The target was a DUF2493 domain-containing protein from Roseibium. Its binding site combined helices, a strand and loops, with hydrophobic side chains alongside a few charged ones.

Target sequence: MLNVIVTGGRDYDDGPFVSETLSKLHASRSGPITRLVNGGARGVDTFAKDWAIANGVQVVTVKADWDRFGKGAGPIRNREMAFGYPDSTLVAFPGNSGTKDMIQVALDHGMMILQYGEPANNEPDLFGGLRSSFAHV

Starting minibinder, 94 residues: MRRPSYAARFRRAVERLNRSRVNHPEFREMRRIIQELKRSGGGSEEEIAEILEIIAERARKLGRELARARSREDKERLREHIMYFSQLALYLIL

This is the structural model for those sequences.
Amino acid sequence: MLNVIVTGGRDYDDGPFVSETLSKLHASRSGPITRLVNGGARGVDTFAKDWAIANGVQVVTVKADWDRFGKGAGPIRNREMAFGYPDSTLVAFPGNSGTKDMIQVALDHGMMILQYGEPANNEPDLFGGLRSSFAHV
Amino acid sequence: MRRPSYAARFRRAVERLNRSRVNHPEFREMRRIIQELKRSGGGSEEEIAEILEIIAERARKLGRELARARSREDKERLREHIMYFSQLALYLIL
Repeated sequence: MLNVIVTGGRDYDDGPFVSETLSKLHASRSGPITRLVNGGARGVDTFAKDWAIANGVQVVTVKADWDRFGKGAGPIRNREMAFGYPDSTLVAFPGNSGTKDMIQVALDHGMMILQYGEPANNEPDLFGGLRSSFAHV
Repeated sequence: MRRPSYAARFRRAVERLNRSRVNHPEFREMRRIIQELKRSGGGSEEEIAEILEIIAERARKLGRELARARSREDKERLREHIMYFSQLALYLIL
């Protein structure tokens, strides 16, 4: 069983890739996905939420309070997700500074990070570009 | 004939891990153990679950160390180790 926090760009438009990725995880040996936490934004968050609803997976949406915190609302919401749902794995799709902040927060909480759709980083690759392999799935 | 389980071998490799190294050879041994398990028909669900728990437990420990780390070099090493464990978990479940 797998609990996930999903993060990614507000302008990311490949909904089918998000759905396919989540379906593969759901069917994997770590599956099923039992809870999906998202940040309530458009883009990846919406695609993930829609996938969870369609598959009968519990959805938790943690919205940023822009009216109260302004520019700081995103980072605060990211910390709320990690603190509130610490038994989660982070599933990350391409994004911007908000997505990078969420990845950093999840690492600081000791979460495993499953990154999709991004070029491989510069570190030595244990599996011949594992992140790139998932990008090509 | 009895052999140490894949999970027992994996745990020993994790225990040898020294956080002072950036490119630790024990990660290659962990990958090799998972590769052997996958070639042998994927192992039992119990053994796969045990290895996944070893990985998760170590990632949580590394996260706690990361939260207390003060130097940029230590933080980067700890993050890199969490990322390597994430890669191993993916390899195991695929």

All structures and binding effects described here were computed, and none was measured.

At the start, the binder met the target mainly through helices 3 and 4. Its E45 and R79 formed salt bridges with target R29 and D108, respectively. Its I82 and M83 lay against target L107, and its S86 hydrogen-bonded to the backbone of target I113. Each trial mutated the best design so far, called the working design, and was compared with it.

## Trial 1: L90->N + L94->V

Binder L90, in helix 4, rested on target F134, while the terminal L94 had no steady partner. Predicted binding after these mutations was better than that of the starting design, and both were kept. N90 lay against target L114 and Y116 and hydrogen-bonded to Y116, V94 stayed free, and binder I55 gained contact with target M112. An amide suits a tyrosine hydroxyl, but neither mutation was tested alone, so neither could take the credit.

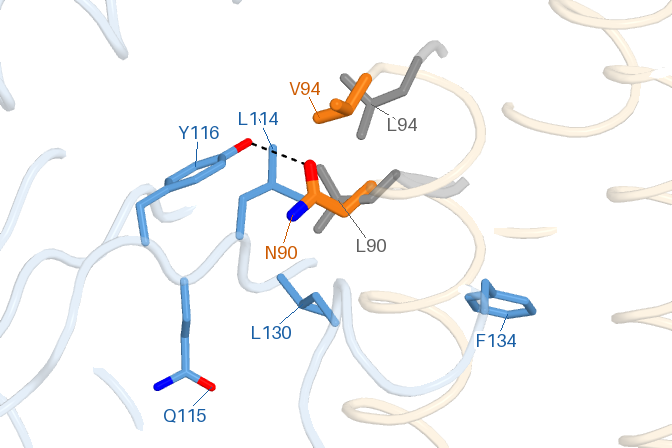
L90->N + L94->V near target L114, Y116 and F134, with old side chains gray, new ones orange and target residues blue. Each close-up shows one of several predicted models, with close polar atoms joined by dashes; the text follows the consensus of the predictions, so the two can differ.

## Trial 2: Q87->K

In the working design, Q87 of helix 4 leaned on target F127. The lysine variant showed a predicted affinity gain and was carried forward. K87 touched the same ring, so the contacts did not explain the gain. Its positive charge may have suited nearby target E123, although no salt bridge appeared.

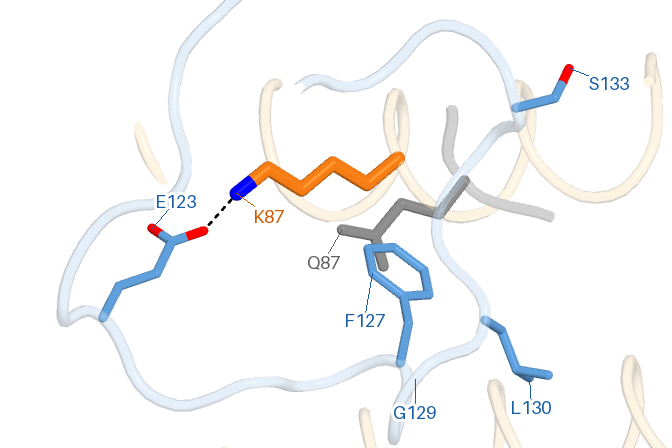
Q87->K with target E123, F127 and L130.

## Trial 3: K87->L

Leucine next replaced that lysine beside target F127. Modelled binding worsened, and K87 stayed. L87 reached both F127 and F134 of the target, so extra hydrophobic contact was not enough. Taken together, the three residues tried here suggested a preference for a long, positively charged side chain.

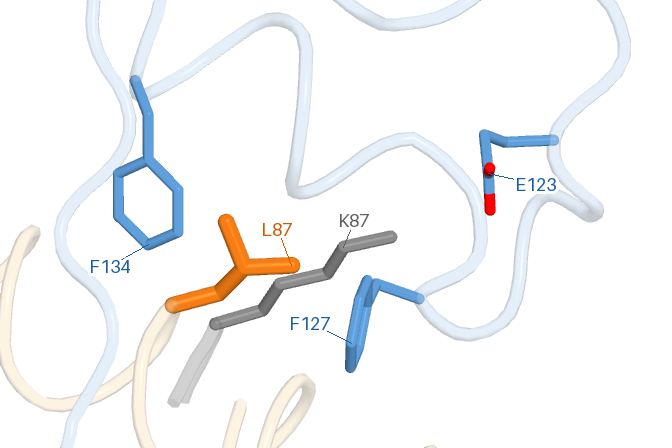
K87->L with target E123, F127 and F134.

## Trial 4: Y84->H

Binder Y84, in helix 4, only grazed target L126 and F127. Computed binding after Y84->H was worse than that of the working design, so tyrosine remained. H84 had no steady partner, and the binder shifted. Its A49 replaced I48 against target R29, its N90 hydrogen-bonded to the backbone of target Q115, and its R79 lost contact with target Q104. This rearrangement may have cost more than losing the tyrosine's faint contacts.

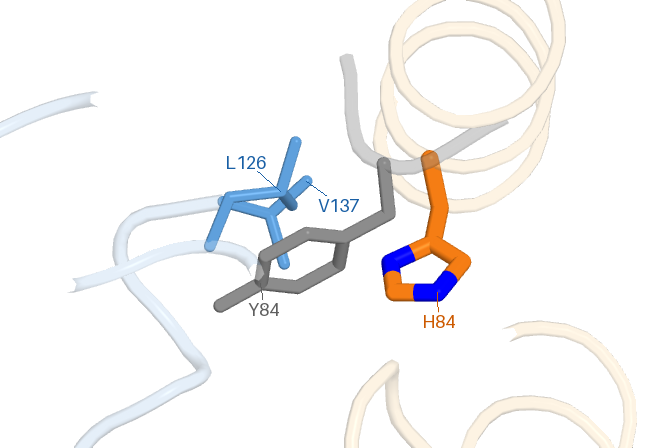
Y84->H with target L126 and V137.

## Trial 5: L92->A

Binder L92, late in helix 4, hydrogen-bonded through its backbone to target R29. The alanine variant suffered a large loss of predicted affinity and was dropped. A92 made no lasting contact, and the binder moved. Alanine has the same backbone groups, so the leucine side chain probably helped hold this segment where the bond could form.

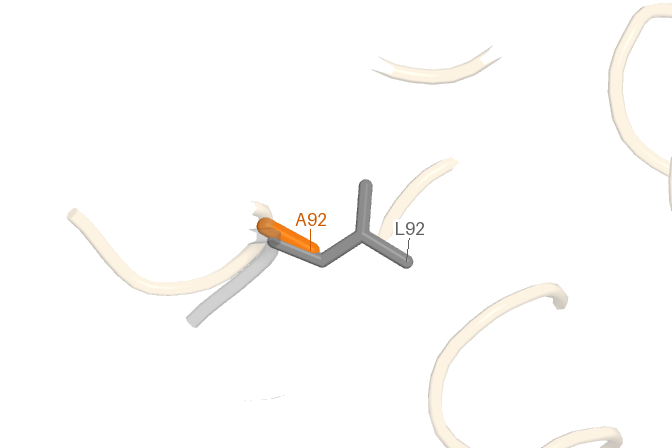
L92->A, with no target residue near enough to draw.

## Trial 6: N90->L + V94->Q

Binder N90 contacted target L114 and Y116, hydrogen-bonding to the latter, and in this comparison V94 touched target F134. Predicted binding with the pair held about level, and neither mutation was adopted. In a shifted pose, L90 kept both neighbours without the hydrogen bond, while Q94 brushed target Y116. The bond therefore seemed dispensable, unless the glutamine or the new pose compensated.

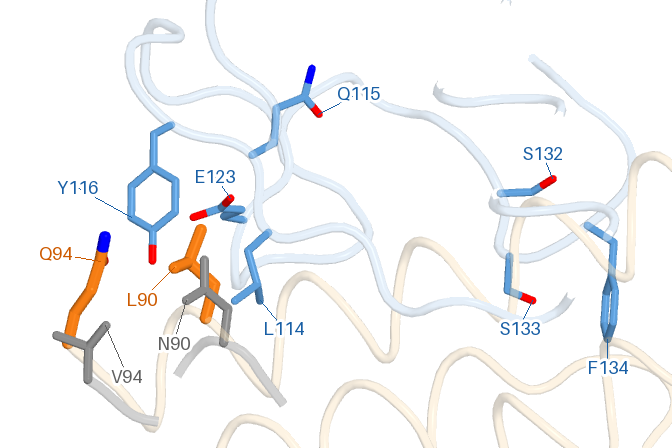
N90->L + V94->Q with target L114, Y116 and F134.

## Trial 7: R79->Y

Binder R79, in helix 4, lay along target Q104 and L107 and formed a salt bridge with D108. Binding after R79->Y was predicted to be far worse than that of the working design, and arginine was retained. The variant could not be placed reliably on the target, leaving its contacts unknown. A rigid, neutral ring probably could not replace a flexible chain that delivered positive charge to an aspartate.

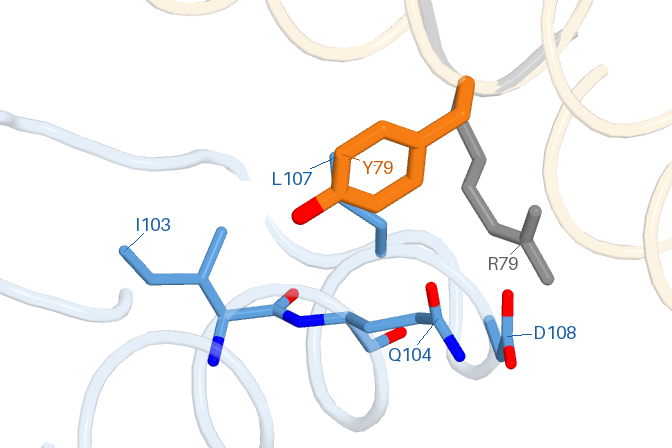
R79->Y overlaid on the earlier design's pose, with target Q104, L107 and D108.

## Trial 8: L78->R

Neighbouring binder L78 had no consistent contact with the target. The arginine variant gained predicted affinity and became the working design. R78 found no steady partner either, so the contacts offered no explanation. An effect on the binder's own helices or on longer-range electrostatics was possible.

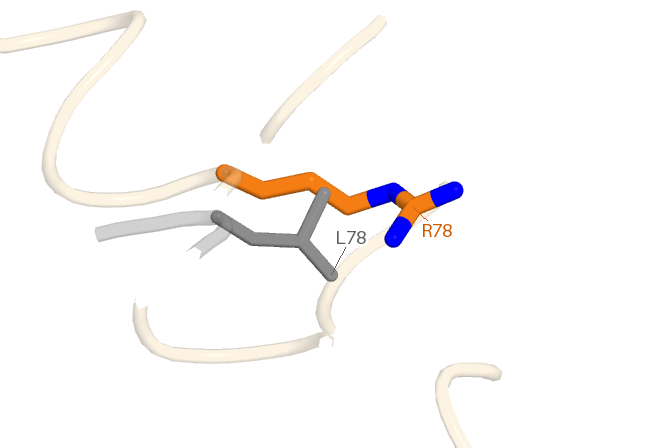
L78->R, with no target residue within drawing distance.

## Trial 9: L92->P

This trial returned to binder L92 and its backbone hydrogen bond to target R29. Modelled binding with proline worsened sharply, and leucine stayed. No dependable arrangement of the complex emerged. Proline lacks a backbone NH and tends to distort helices, so it may, like alanine, have unsettled the end of helix 4.

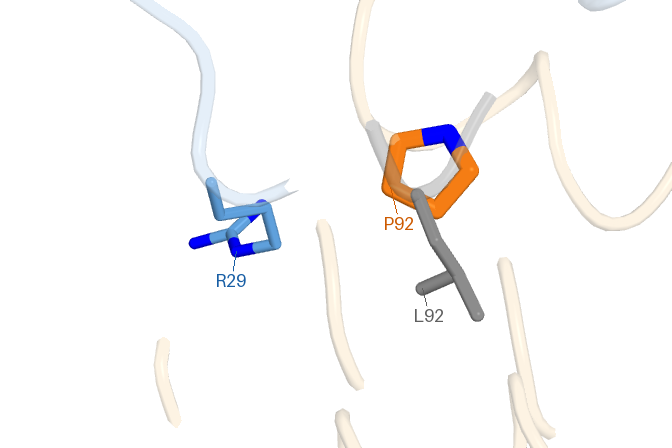
L92->P overlaid on the earlier design's pose, with target R29.

## Trial 10: A59->I

Binder A59, in helix 3, only just reached target G110 and M112. Computed binding after A59->I was better than that of the working design, and the mutation was kept. I59 settled against target G110, M111 and M112, while the pose changed and binder I55 lost contact with M112. The larger hydrophobic side chain probably filled space that alanine had left open along this loop.

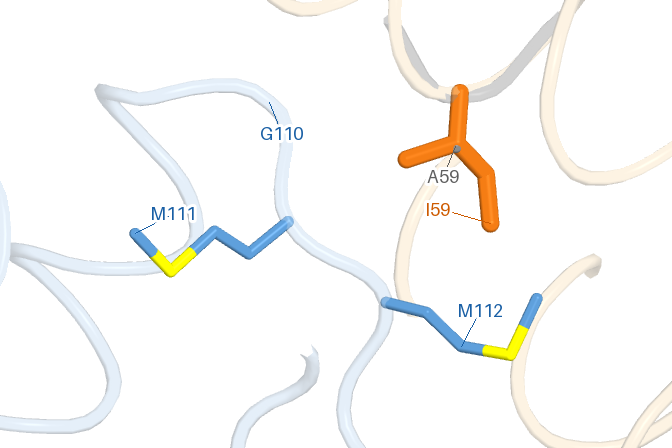
A59->I with target G110, M111 and M112.

## Trial 11: M83->S + Y91->R

In helix 4, binder M83 sat against target L107 and I113, and binder Y91 against target F127. The double variant had roughly unchanged predicted affinity and was set aside. S83 only skimmed target L107, R91 had no steady partner, and binder Y84 left target L126 as the pose moved. The lost packing was apparently either dispensable or offset in a way the contacts did not reveal.

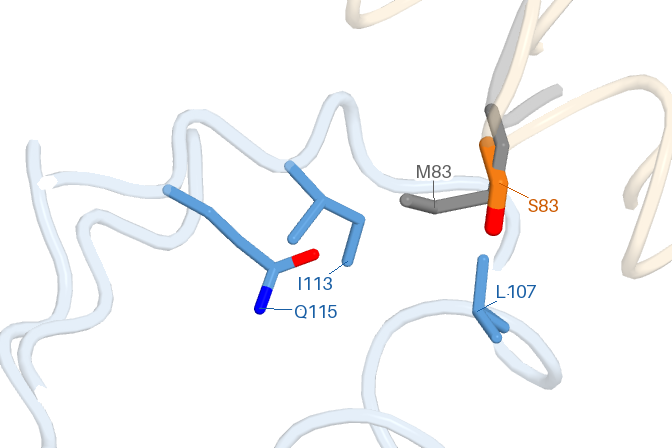
M83->S with target L107, I113 and Q115.

## Trial 12: L66->T + Y84->L

Binder L66, in helix 3, touched target D108, and binder Y84 touched target L126. Binding with these mutations was expected to hold, and the working design stood. In an altered pose, T66 grazed target D108, L84 met target F127, and binder R79 gained a hydrogen bond to target Q104. Small gains and losses may have cancelled.

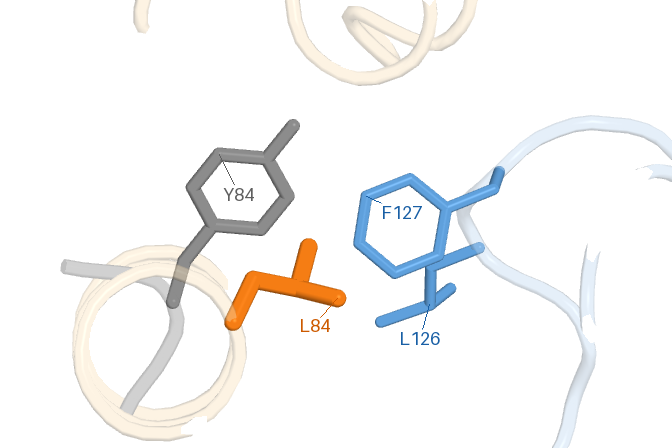
Y84->L with target L126 and F127.

## Trial 13: M1->S

M1, in the binder's N-terminal loop, had no steady partner on the target. Predicted binding after M1->S was on par with that of the working design, and methionine remained. Serine was equally unengaged, as would fit a terminus outside the interface.

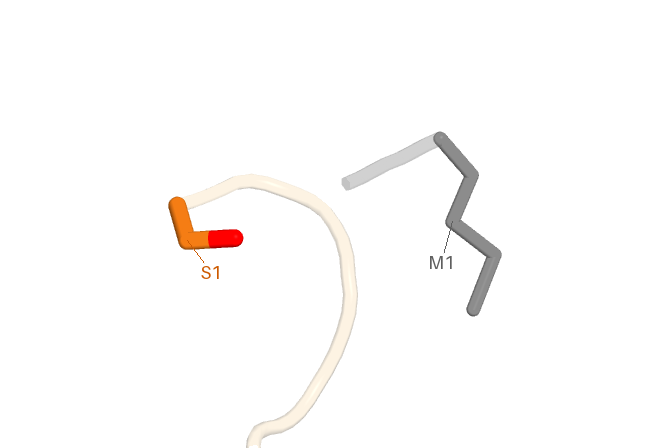
M1->S with the old binder overlaid on the new pose and no target residue close enough to show.

## Trial 14: V94->A

At the binder's other end, V94 made no lasting target contact at this stage. The alanine variant roughly matched the working design in predicted affinity and was not kept. A94 was also free, although binder I93 lost contact with target L114. The terminal side chain seemed to contribute little.

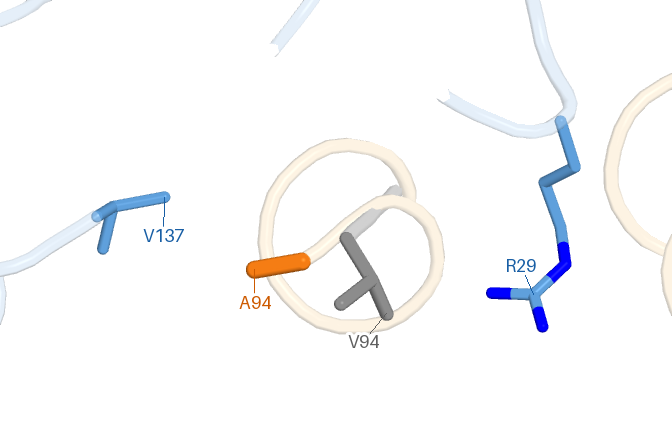
V94->A with target R29 and V137.

## Trial 15: L66->I + Y84->R

Binder L66 still rested on target D108, and binder Y84 on target L126. Modelled binding with this pair improved, and both mutations were carried forward. I66 kept the contact with D108, while R84 had no steady partner, so the contacts left the gain unexplained. Isoleucine may have fitted better, or the added charge may have helped from a distance, but the two effects were not separated.

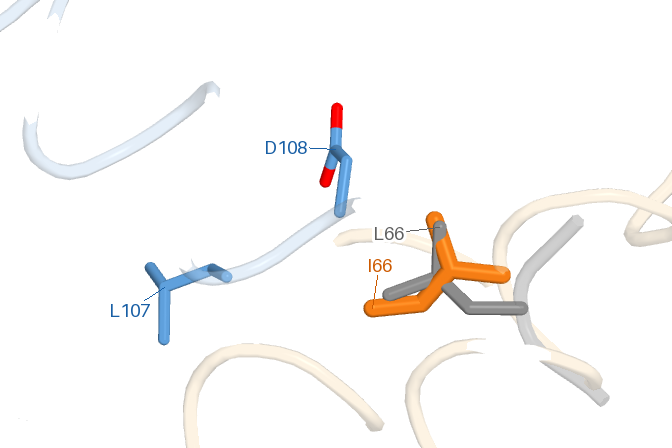
L66->I with target L107 and D108.

## Trial 16: A56->R

Binder A56, in helix 3, had no regular contact with the target. Computed binding after A56->R was about equal to that of the working design, so alanine stayed. R56 hydrogen-bonded to target T89 and lay against target M112. The cost of ordering and partly desolvating a long, charged side chain may have offset these new contacts.

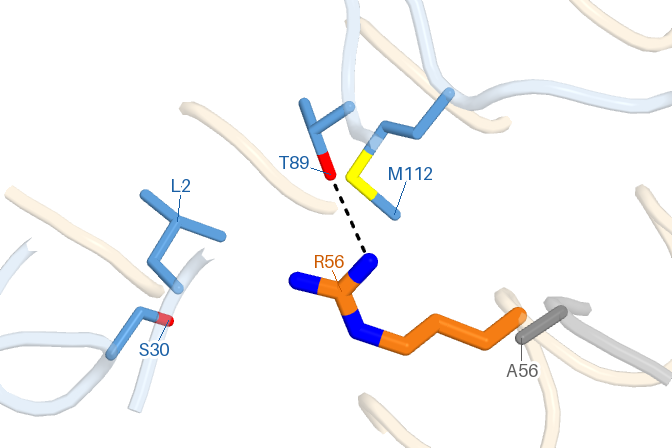
A56->R with target L2, S30, T89 and M112.

## The final design and the target's preferences

The best design came from trial 15 and carried A59->I + L66->I + L78->R + Y84->R + Q87->K + L90->N + L94->V. It was predicted to bind far better than the start, and its interface was modelled with confidence.

Final sequence: MRRPSYAARFRRAVERLNRSRVNHPEFREMRRIIQELKRSGGGSEEEIAEILEIIAERIRKLGREIARARSREDKERRREHIMRFSKLANYLIV

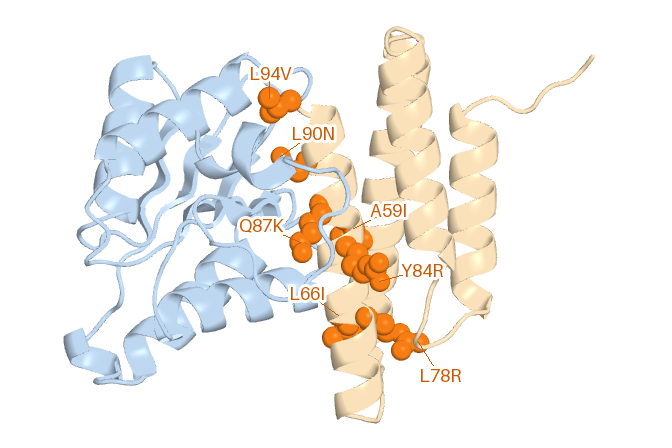
The final complex, with the target pale blue, the binder pale orange and side chains that differ from the start as orange spheres.

The predictions favored keeping two binder residues above all: an arginine at 79, paired with target D108, and a leucine at 92, whose backbone bonded to target R29. They also favored isoleucine over alanine at 59, against the target's G110 to M112 loop, and lysine over glutamine or leucine at 87. Asparagine at 90, beside target Y116, and isoleucine at 66, beside target D108, were supported only as members of pairs.

Several unmutated binder residues also carried the modelled interface: acidic E45 and hydrophobic I48 at target R29, I82 on target L107, the small polar S86 at the backbone of target I113, and A89 and I93 on target M112 and L114, respectively. Added positive charge accompanied predicted gains at binder positions 78, 84 and 87, but not at 56 or 91, so it was no general remedy. The predictions argued most strongly against tyrosine at 79 and alanine or proline at 92, and also against histidine at 84 and leucine at 87.